Substitutions in a minibinder against molybdenum cofactor biosynthesis protein B

Our target is molybdenum cofactor biosynthesis protein B, from Pseudomonadota.

Here is its sequence: MTTPASDNPSKDSKTTPAPSDAGEQDEELLISLSICVLTVSDTRNEENDKSGRLLAKRVVEAGHRLLGKAIVPDNIYHIRAAISEWIADPRIHVIITTGGTGITGRDGTPEAVSVLLDKTIEGFGEVFRSISYQEIESSTIQSRAMAGVANGTYLFCLPGSPGACRTAWDRLIRKQLDNRTKPCNLVELLHRLIE

And here is the starting minibinder: GRNVYYKMKFDFSDEEYITGRVTFPENNTEKDVELLRAAFSEDFPLSIDREERSFTIIFPKSLYAERALLFLDLNQEFSDKAAAQ

Folding the sequences together gives this model.
């Protein structure tokens, strides 16, 4: 079986550095993506935004580029304004949001984001809740975590708790945003999201 | 009025340097300025705009991970101090 690496997104990436010249080593290099993090909260600021900061640090530690980090109120139009600006920016590959995914009247992130998506990645929410079930059991049914694609940009909408963000990043997002993950990863598809 | 409570950006467009900028909802103080100066080398430009409540730091791309993480940690400390009054 021929390797799937012949269509490696790093060869077509506008912002990804050229492959390393690490002395003819066979190791595949990480392709750094440009990622923005959005915290959705009426009450959070930088002092108490543990989830946004956790995600930002995880992005940097994984070798990706943190292009932006912002906090907006629980308001569907403020959420749309921030996300639309980033969706339109050709330098940004991924948007990760935290907060506003519950079922209360103030939880509006899925509603704000869904109208912007070209496609929903329904498997993300399904697998996230399956994994989350092992940690919080039936409580996970209240979470409306979701993912999708808009204008060549991946979006991941996560619950507001640091635990949920850690679970989503460590178990799913980090792995799928790593071009070295087999058999498939989302980096491989990046250049084909708009075709 | 602004619709964003907190905004941080890293700009990678320059070939050699990264510009990091943070805008806070609270005013900076002289003590905050001195903490930033102490945390970052004199070799890297640091600009602080008290009226816009922002910090700008410029550093080489080769130091990205180390400096971005340090920058994120310093923002936590400033935010914690401001909240404590």
């Amino acid at each position: 079986m021929t390797t799937p690496a012949s269509d490696n997104p790093s060869k077509d990436s506008k912002t990804t550095p050229a492959p390393s010249d690490a002395g003819e080593q066979d190791e595949e290099l990480l392709i750094s993506l440009s990622i923005c993090v959005l915290t959705v909260s009426d009450t959070r600021n930088e002092e108490n935004d543990k989830s946004g900061r956790l995600l930002a640090k995880r992005v940097v530690e994984a070798g990706h580029r943190l292009l932006g980090k912002a906090i907006v109120p629980d308001n569907i139009y403020h959420i749309r304004a921030a996300i639309s600006e980033w969706i339109a920016d050709p330098r940004i590959h991924v948007i990760i949001t935290t907060g506003g995914t519950g079922i209360t009247g103030r939880d509006g992130t899925p509603e704000a984001v869904s109208v912007l998506l070209d496609k929903t990645i329904e498997g993300f929410g399904e697998v996230f809740r399956s994994i989350s079930y092992q940690e919080i059991e039936s409580s996970t049914i209240q979470s409306r975590a979701m993912a999708g694609v808009a204008n060549g940009t991946y979006l991941f909408c996560l619950p507001g708790s640091p635990g949920a963000c850690r679970t989503a990043w460590d178990r799913l997002i980090r792995k799928q945003l790593d071009n070295r993950t087999k058999p498939c990863n989302l980096v491989e598809l990046l250049h084909r999201l708009i075709e | 009025g602004r619709n964003v409570y907190y905004k941080m950006k890293f700009d990678f467009s320059d070939e050699e340097y990264i510009t990091g900028r943070v805008t806070f909802p609270e005013n900076n103080t002289e003590k905050d300025v001195e903490l930033l100066r102490a945390a970052f080398s004199e070799d890297f430009p640091l600009s602080i705009d008290r009226e816009e409540r922002s910090f700008t730091i410029i550093f080489p791309k080769s130091l990205y991970a180390e400096r971005a993480l340090l920058f994120l940690d310093l923002n936590q400390e400033f935010s914690d101090k401001a909240a404590a009054q």

Every structure and binding effect we discuss is computed rather than measured.

We begin with N3D, Y6L and L69K. By the model's reckoning, this variant is a far weaker binder than the starting design, which remains our best so far, the incumbent. There, binder N3 hydrogen-bonds to target H78, Y6 lies against target E46 and I71, and L69 against target K57, V60 and E61. The variant cannot be placed reliably. A charge beside V60 may be costly, but any of the three substitutions could be responsible.

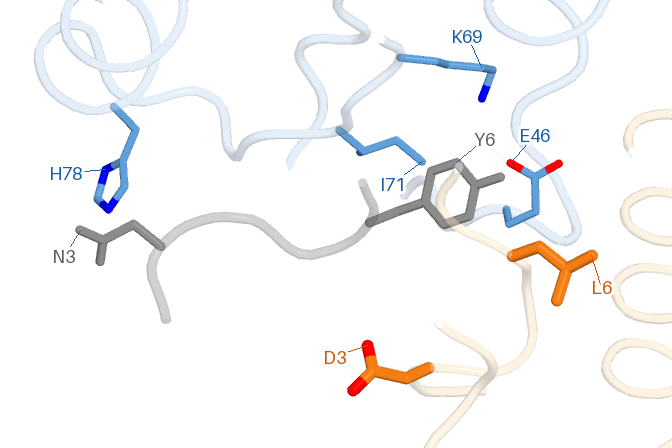
Y6L and N3D on the earlier pose, with old side chains gray, new ones orange, and target E46, K69, I71 and H78 blue. Each close-up shows one of several predicted models, with close polar atoms joined by dashes; a bond that most other predictions lack is treated as absent in the text.

Here M8L, Y64F and A65I lower predicted binding sharply. The binder's Y64 rests on target V60 and R65 and hydrogen-bonds to the backbone of H64 and L66. Phenylalanine lacks the hydroxyl for that, and isoleucine may crowd a spot where alanine just grazes V60. Without a trustworthy pose, both explanations are inferences.

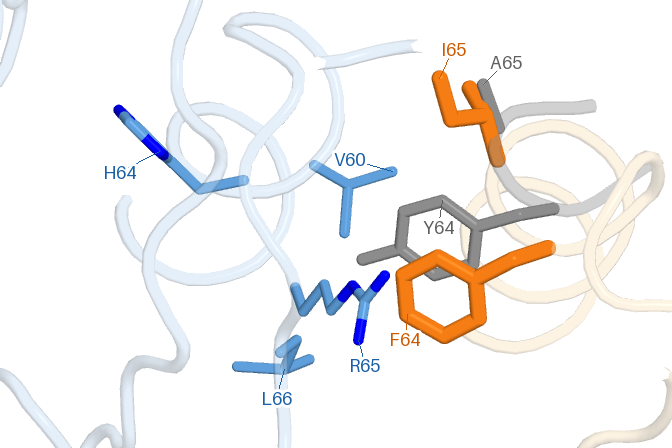
Y64F and A65I, with target V60, H64, R65 and L66.

What F12I, L72R and D73T produce is much weaker modelled binding, with no dependable pose. In the incumbent, F12 covers target R65 and L67, L72 nestles among target A56, K57 and L66, and D73 forms a salt bridge with K57. Plausibly, arginine puts a positive charge beside that lysine just as its acidic partner disappears.

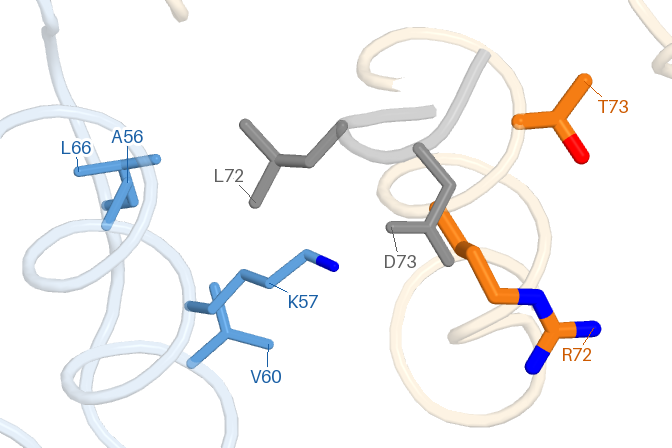
L72R and D73T on the earlier pose, with target A56, K57, V60 and L66.

The predicted effect on affinity of K7I, F24L and L72K is severely detrimental. Binder K7 only brushes the target and F24 has no lasting contact, so suspicion falls on again charging the leucine position that faces target A56 and L66. But the pose is uncertain, and that substitution is not isolated.

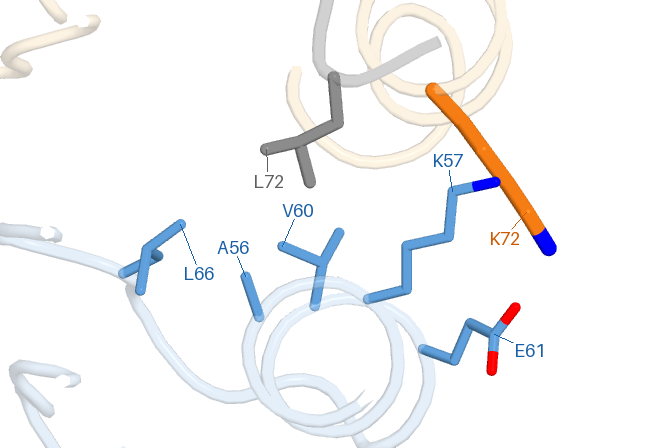
L72K on the earlier pose, with target A56, K57, V60, E61 and L66.

Now take Q76F alone. By the model's reckoning, this variant is a stronger binder, and it becomes the incumbent. The glutamine lay against target R53 and hydrogen-bonded to it, whereas phenylalanine merely grazes target E47. Binder L72 gains a backbone hydrogen bond to R53, while binder S79 leaves E47. These contacts do not readily explain the gain.

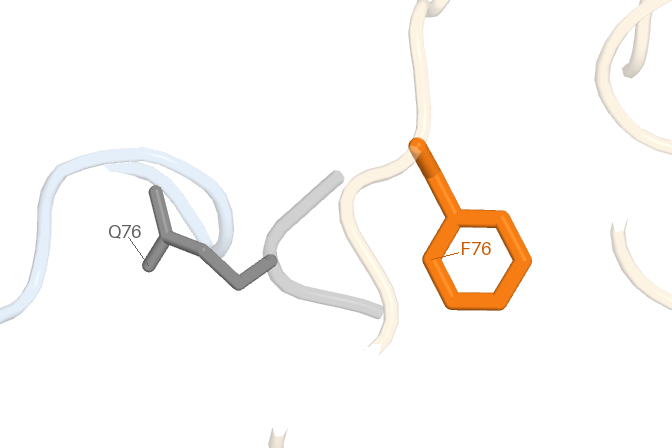
Q76F, with the old binder laid onto the new pose.

Here K7D, F10W and D73Y greatly lower computed binding and leave the pose unresolved. Two salt bridges are given up, binder K7 to target E85 and binder D73 to target K57. Tryptophan may also be too bulky where F10 meets target L66 and pairs its backbone with L67.

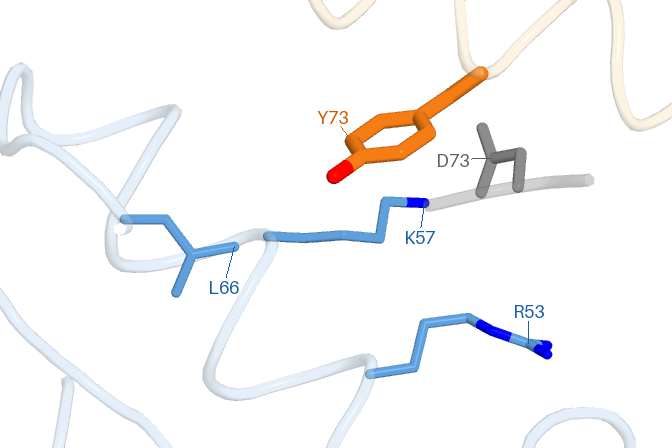
D73Y on the earlier pose, with target R53, K57 and L66.

What Y6M, F10I and F76I produce is far weaker predicted binding. Binder Y6 and F10 belong to the first strand, which hydrogen-bonds to the target's backbone at I71 and L67, while F76 makes only a glancing contact. Losing the strand's aromatic rings may loosen that pairing, though we have no reliable pose to check.

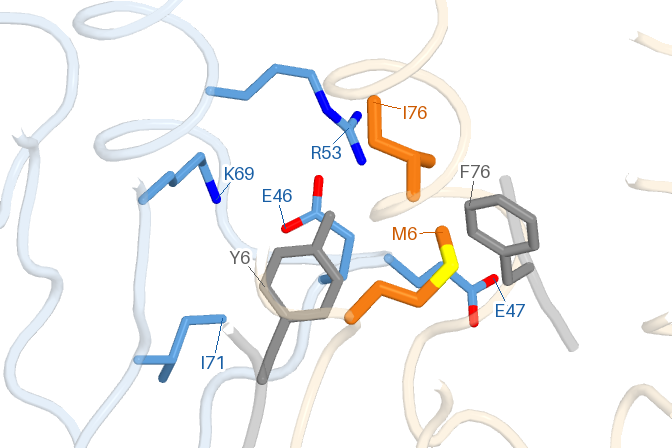
Y6M and F76I on the earlier pose, with target E46, E47, R53, K69 and I71.

For K7I, K31E and A65K, the expected effect on affinity is beneficial, and all three carry forward. Binder position 7 trades its salt bridge with target E85 for packing against I71 and a backbone hydrogen bond with K69; branched isoleucine generally suits a strand. On the second helix, K65 reaches across target V60 and E61 and bonds to the E61 backbone, beyond alanine's reach. Binder position 31 stays out of contact. We cannot divide the credit, but K7I, seen earlier in a losing variant, is evidently tolerated here.

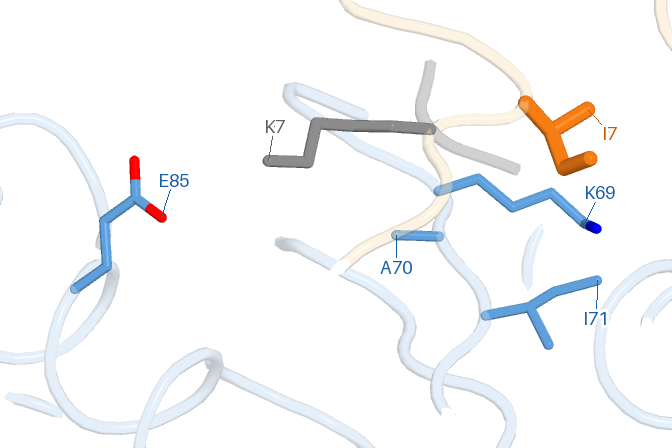
K7I, with target K69, A70, I71 and E85.

Next come E26K, D73A and S79F. By the model's reckoning, this variant binds about as well as the incumbent, which stays. Binder E26 and D73 lose their salt bridges to target R44 and K57, while F79 gains packing against target E46 and E47. The changes may offset each other, so the D73 bridge appears dispensable in this setting.

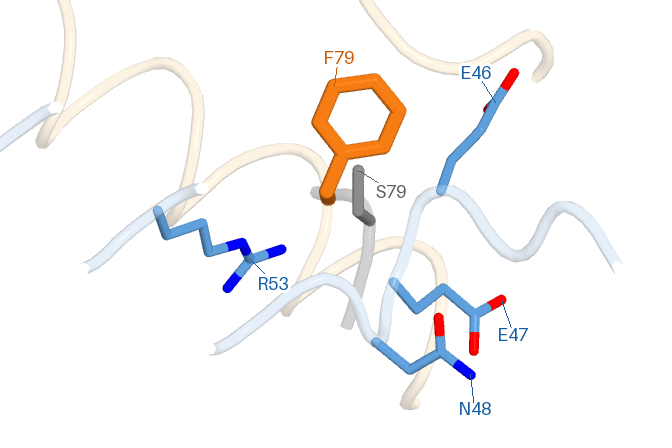
S79F, with target E46, E47, N48 and R53.

Here I7Y, L69A and F76E lower predicted binding steeply. Tyrosine gives up isoleucine's backbone bond to target K69 and its packing on I71. Alanine scarcely reaches target K57, where leucine covered K57, V60 and E61. Binder E76 does form a salt bridge with target R53, but apparently that cannot repay the losses.

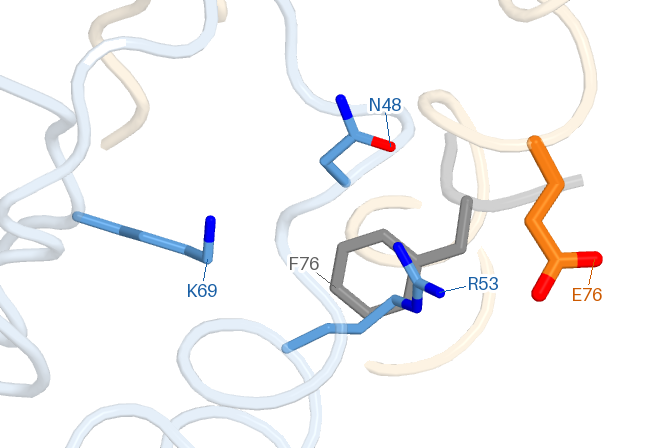
F76E, with target N48, R53 and K69.

What N3Q, F40L and A83Q produce is tighter modelled binding, giving us a new incumbent. Yet Q3 only skims target H78, and L40 and Q83 make no consistent contact. The visible change is elsewhere: binder Y5 leaves target R44 to pack against and hydrogen-bond with E46, which binder I7 now touches too. The benefit may therefore be indirect, and no single substitution can claim it.

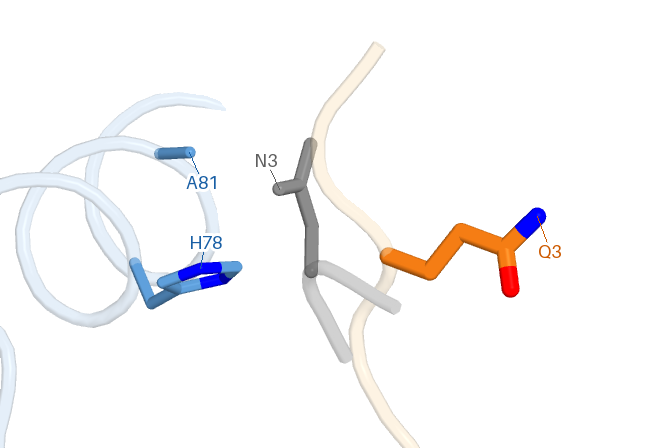
N3Q, with target H78 and A81.

The computed effect on affinity of P25N, N27P and T56S is detrimental. The binder's loop residue P25 sits against target E46 and E47, and asparagine loses that contact; positions 27 and 56 are off the interface before and after. The pose shifts, and binder Y5 lets go of E46. Relocating a rigid proline could well reshape this loop.

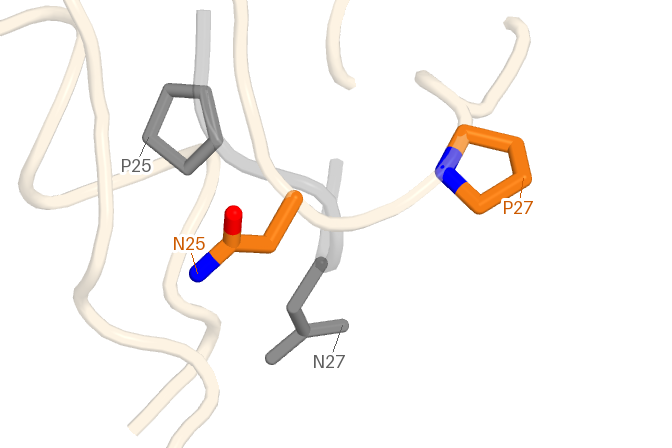
P25N and N27P, with the old binder laid onto the new pose.

By the model's reckoning, the variant with Q3I, I7L and F76Y is a weaker binder than the incumbent. Binder I3 gains packing on target H78, and L7 keeps isoleucine's partners. But F76, which by now spans target E47, N48, K50 and R53, retains only R53 as tyrosine. The added hydroxyl may fit poorly, although binder Y5 also loses target E46, and binder D73 its bridge to R53.

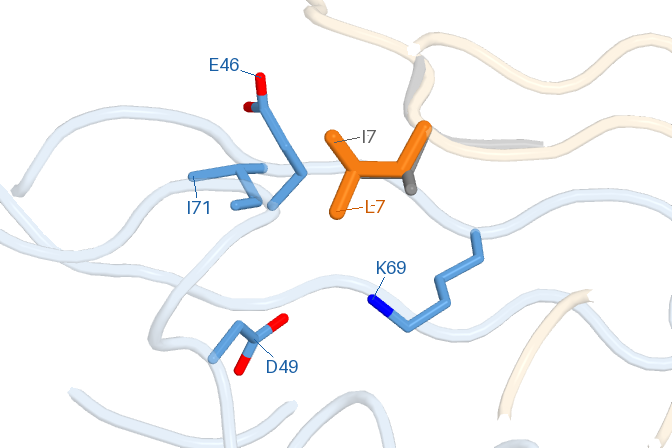
I7L, with target E46, D49, K69 and I71.

Here T56S, on its own, lowers predicted binding. Neither residue engages the target, yet the pose moves and binder Y5 again parts from target E46. Direct contacts cannot explain this; perhaps threonine's branched side chain steadies the binder's fourth strand.

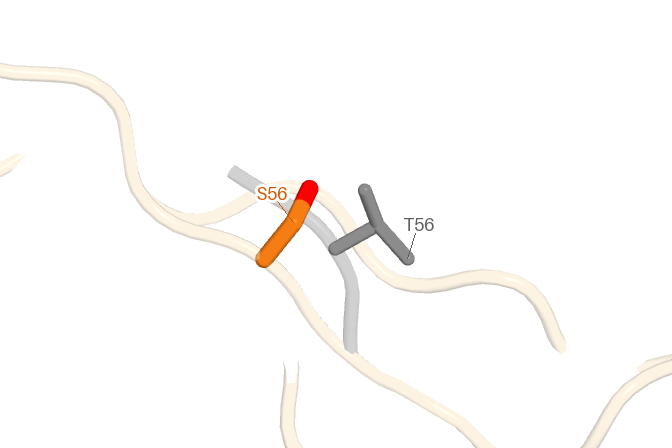
T56S, with no target residue near enough to draw.

What V4I, L63D and S79A produce is weaker computed binding. Binder V4 fits against target V72 and A82, whereas the larger isoleucine meets R44 in a shifted pose. Alanine drops serine's contact with target E47, and binder position 63 remains out of contact. Binder Y5 loses both target E46 and its backbone bond with I71, suggesting that this end of the strand pairing has slipped.

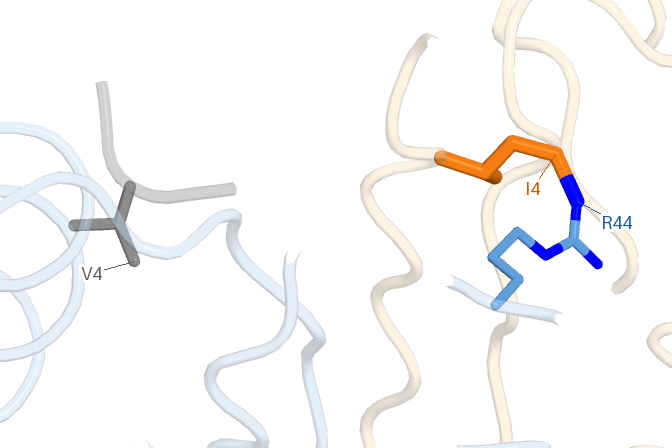
V4I and target R44, with the old binder laid onto the new pose.

For T23V, E30D and S41A, essentially no effect on affinity is expected, and we keep the incumbent. Valine packs against target E46, which threonine only brushed, while binder Y5 loses its packing there, possibly an even trade. The other two positions, on the binder's first helix, stay clear of the target.

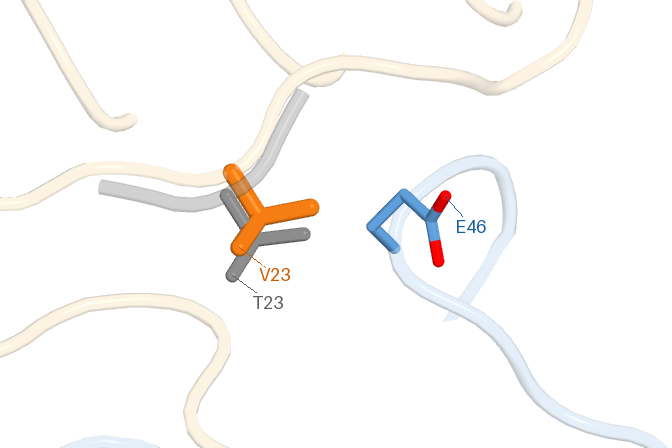
T23V, with target E46.

Now consider P25N by itself. By the model's reckoning, it makes a far weaker binder. Proline's packing on target E46 and E47 vanishes, the pose shifts, binder Y5 loses E46, and binder Y6 loses its hydrogen bond to target W86. This time the substitution is isolated, and the proline probably supplies both a contact surface and loop rigidity. Why the earlier triple containing it suffers less is unclear.

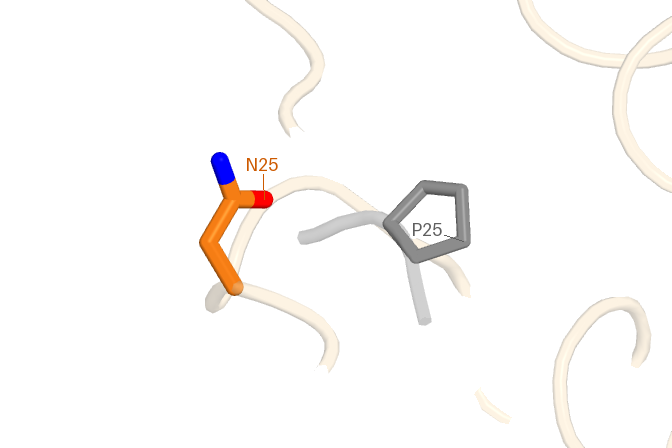
P25N, with the old binder laid onto the new pose.

Here S62A, K65R and S79V lower modelled binding. Arginine reproduces lysine's contacts with target V60 and E61, and binder A62 just grazes target D21. Valine gives up serine's contact with target E47, and is generally less comfortable in a helix. The pose shifts, separating binder V4 from target V72 and binder Y5 from target E46, but we cannot say which substitution drives it.

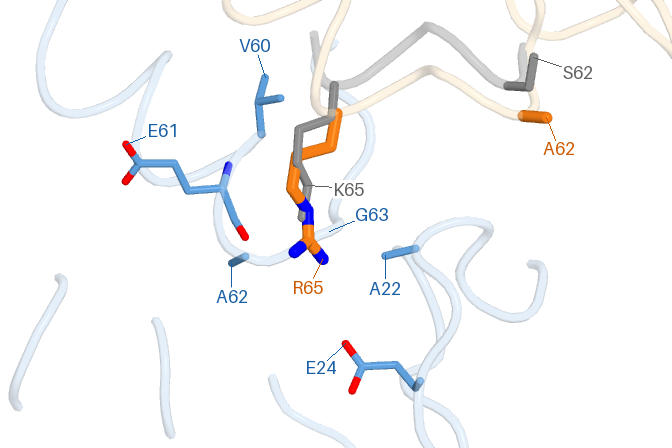
K65R and S62A, with target A22, E24, V60, E61, A62 and G63.

The best design overall therefore carries N3Q, K7I, K31E, F40L, A65K, Q76F and A83Q. It is predicted to bind far better than the start, with a confidently modelled interface.

Here is its sequence: GRQVYYIMKFDFSDEEYITGRVTFPENNTEEDVELLRAALSEDFPLSIDREERSFTIIFPKSLYKERALLFLDLNFEFSDKAQAQ

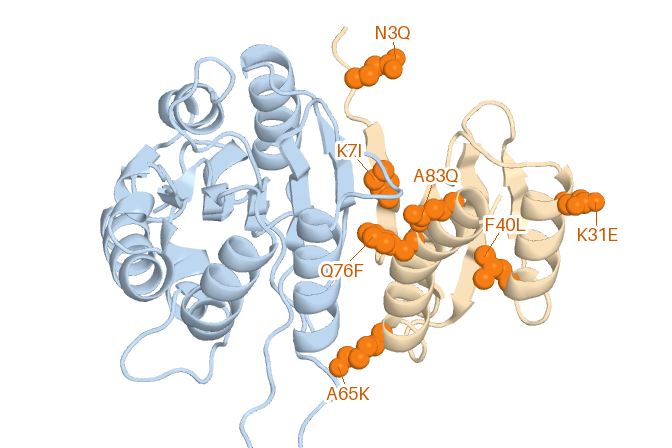
The final complex, with the target pale blue, the binder pale orange, and side chains that differ from the start as orange spheres.

So what does this target want? The predictions favor a binder strand that pairs its backbone with target L67, K69 and I71, bearing aromatic side chains at 5, 6 and 10 and isoleucine at 7, flanked by V4 and F12. Alongside it, they favor a helix offering tyrosine at 64 and lysine at 65 to bond with the target's backbone, leucines at 69 and 72 for the patch around target A56, K57 and V60, and phenylalanine at 76 near target R53. Binder D73 adds salt bridges, though it seems negotiable. Finally, they favor holding the target's E46 and E47 loop with binder Y5, a rigid P25 and S79.

The predictions argue most directly against asparagine at 25 and serine at 56, the latter despite lying outside the interface. More tentatively, since these substitutions come in groups, they discourage positive charge at 69 or 72, shrinking L69, polar replacements for F76, and stripping the strand of its aromatic rings.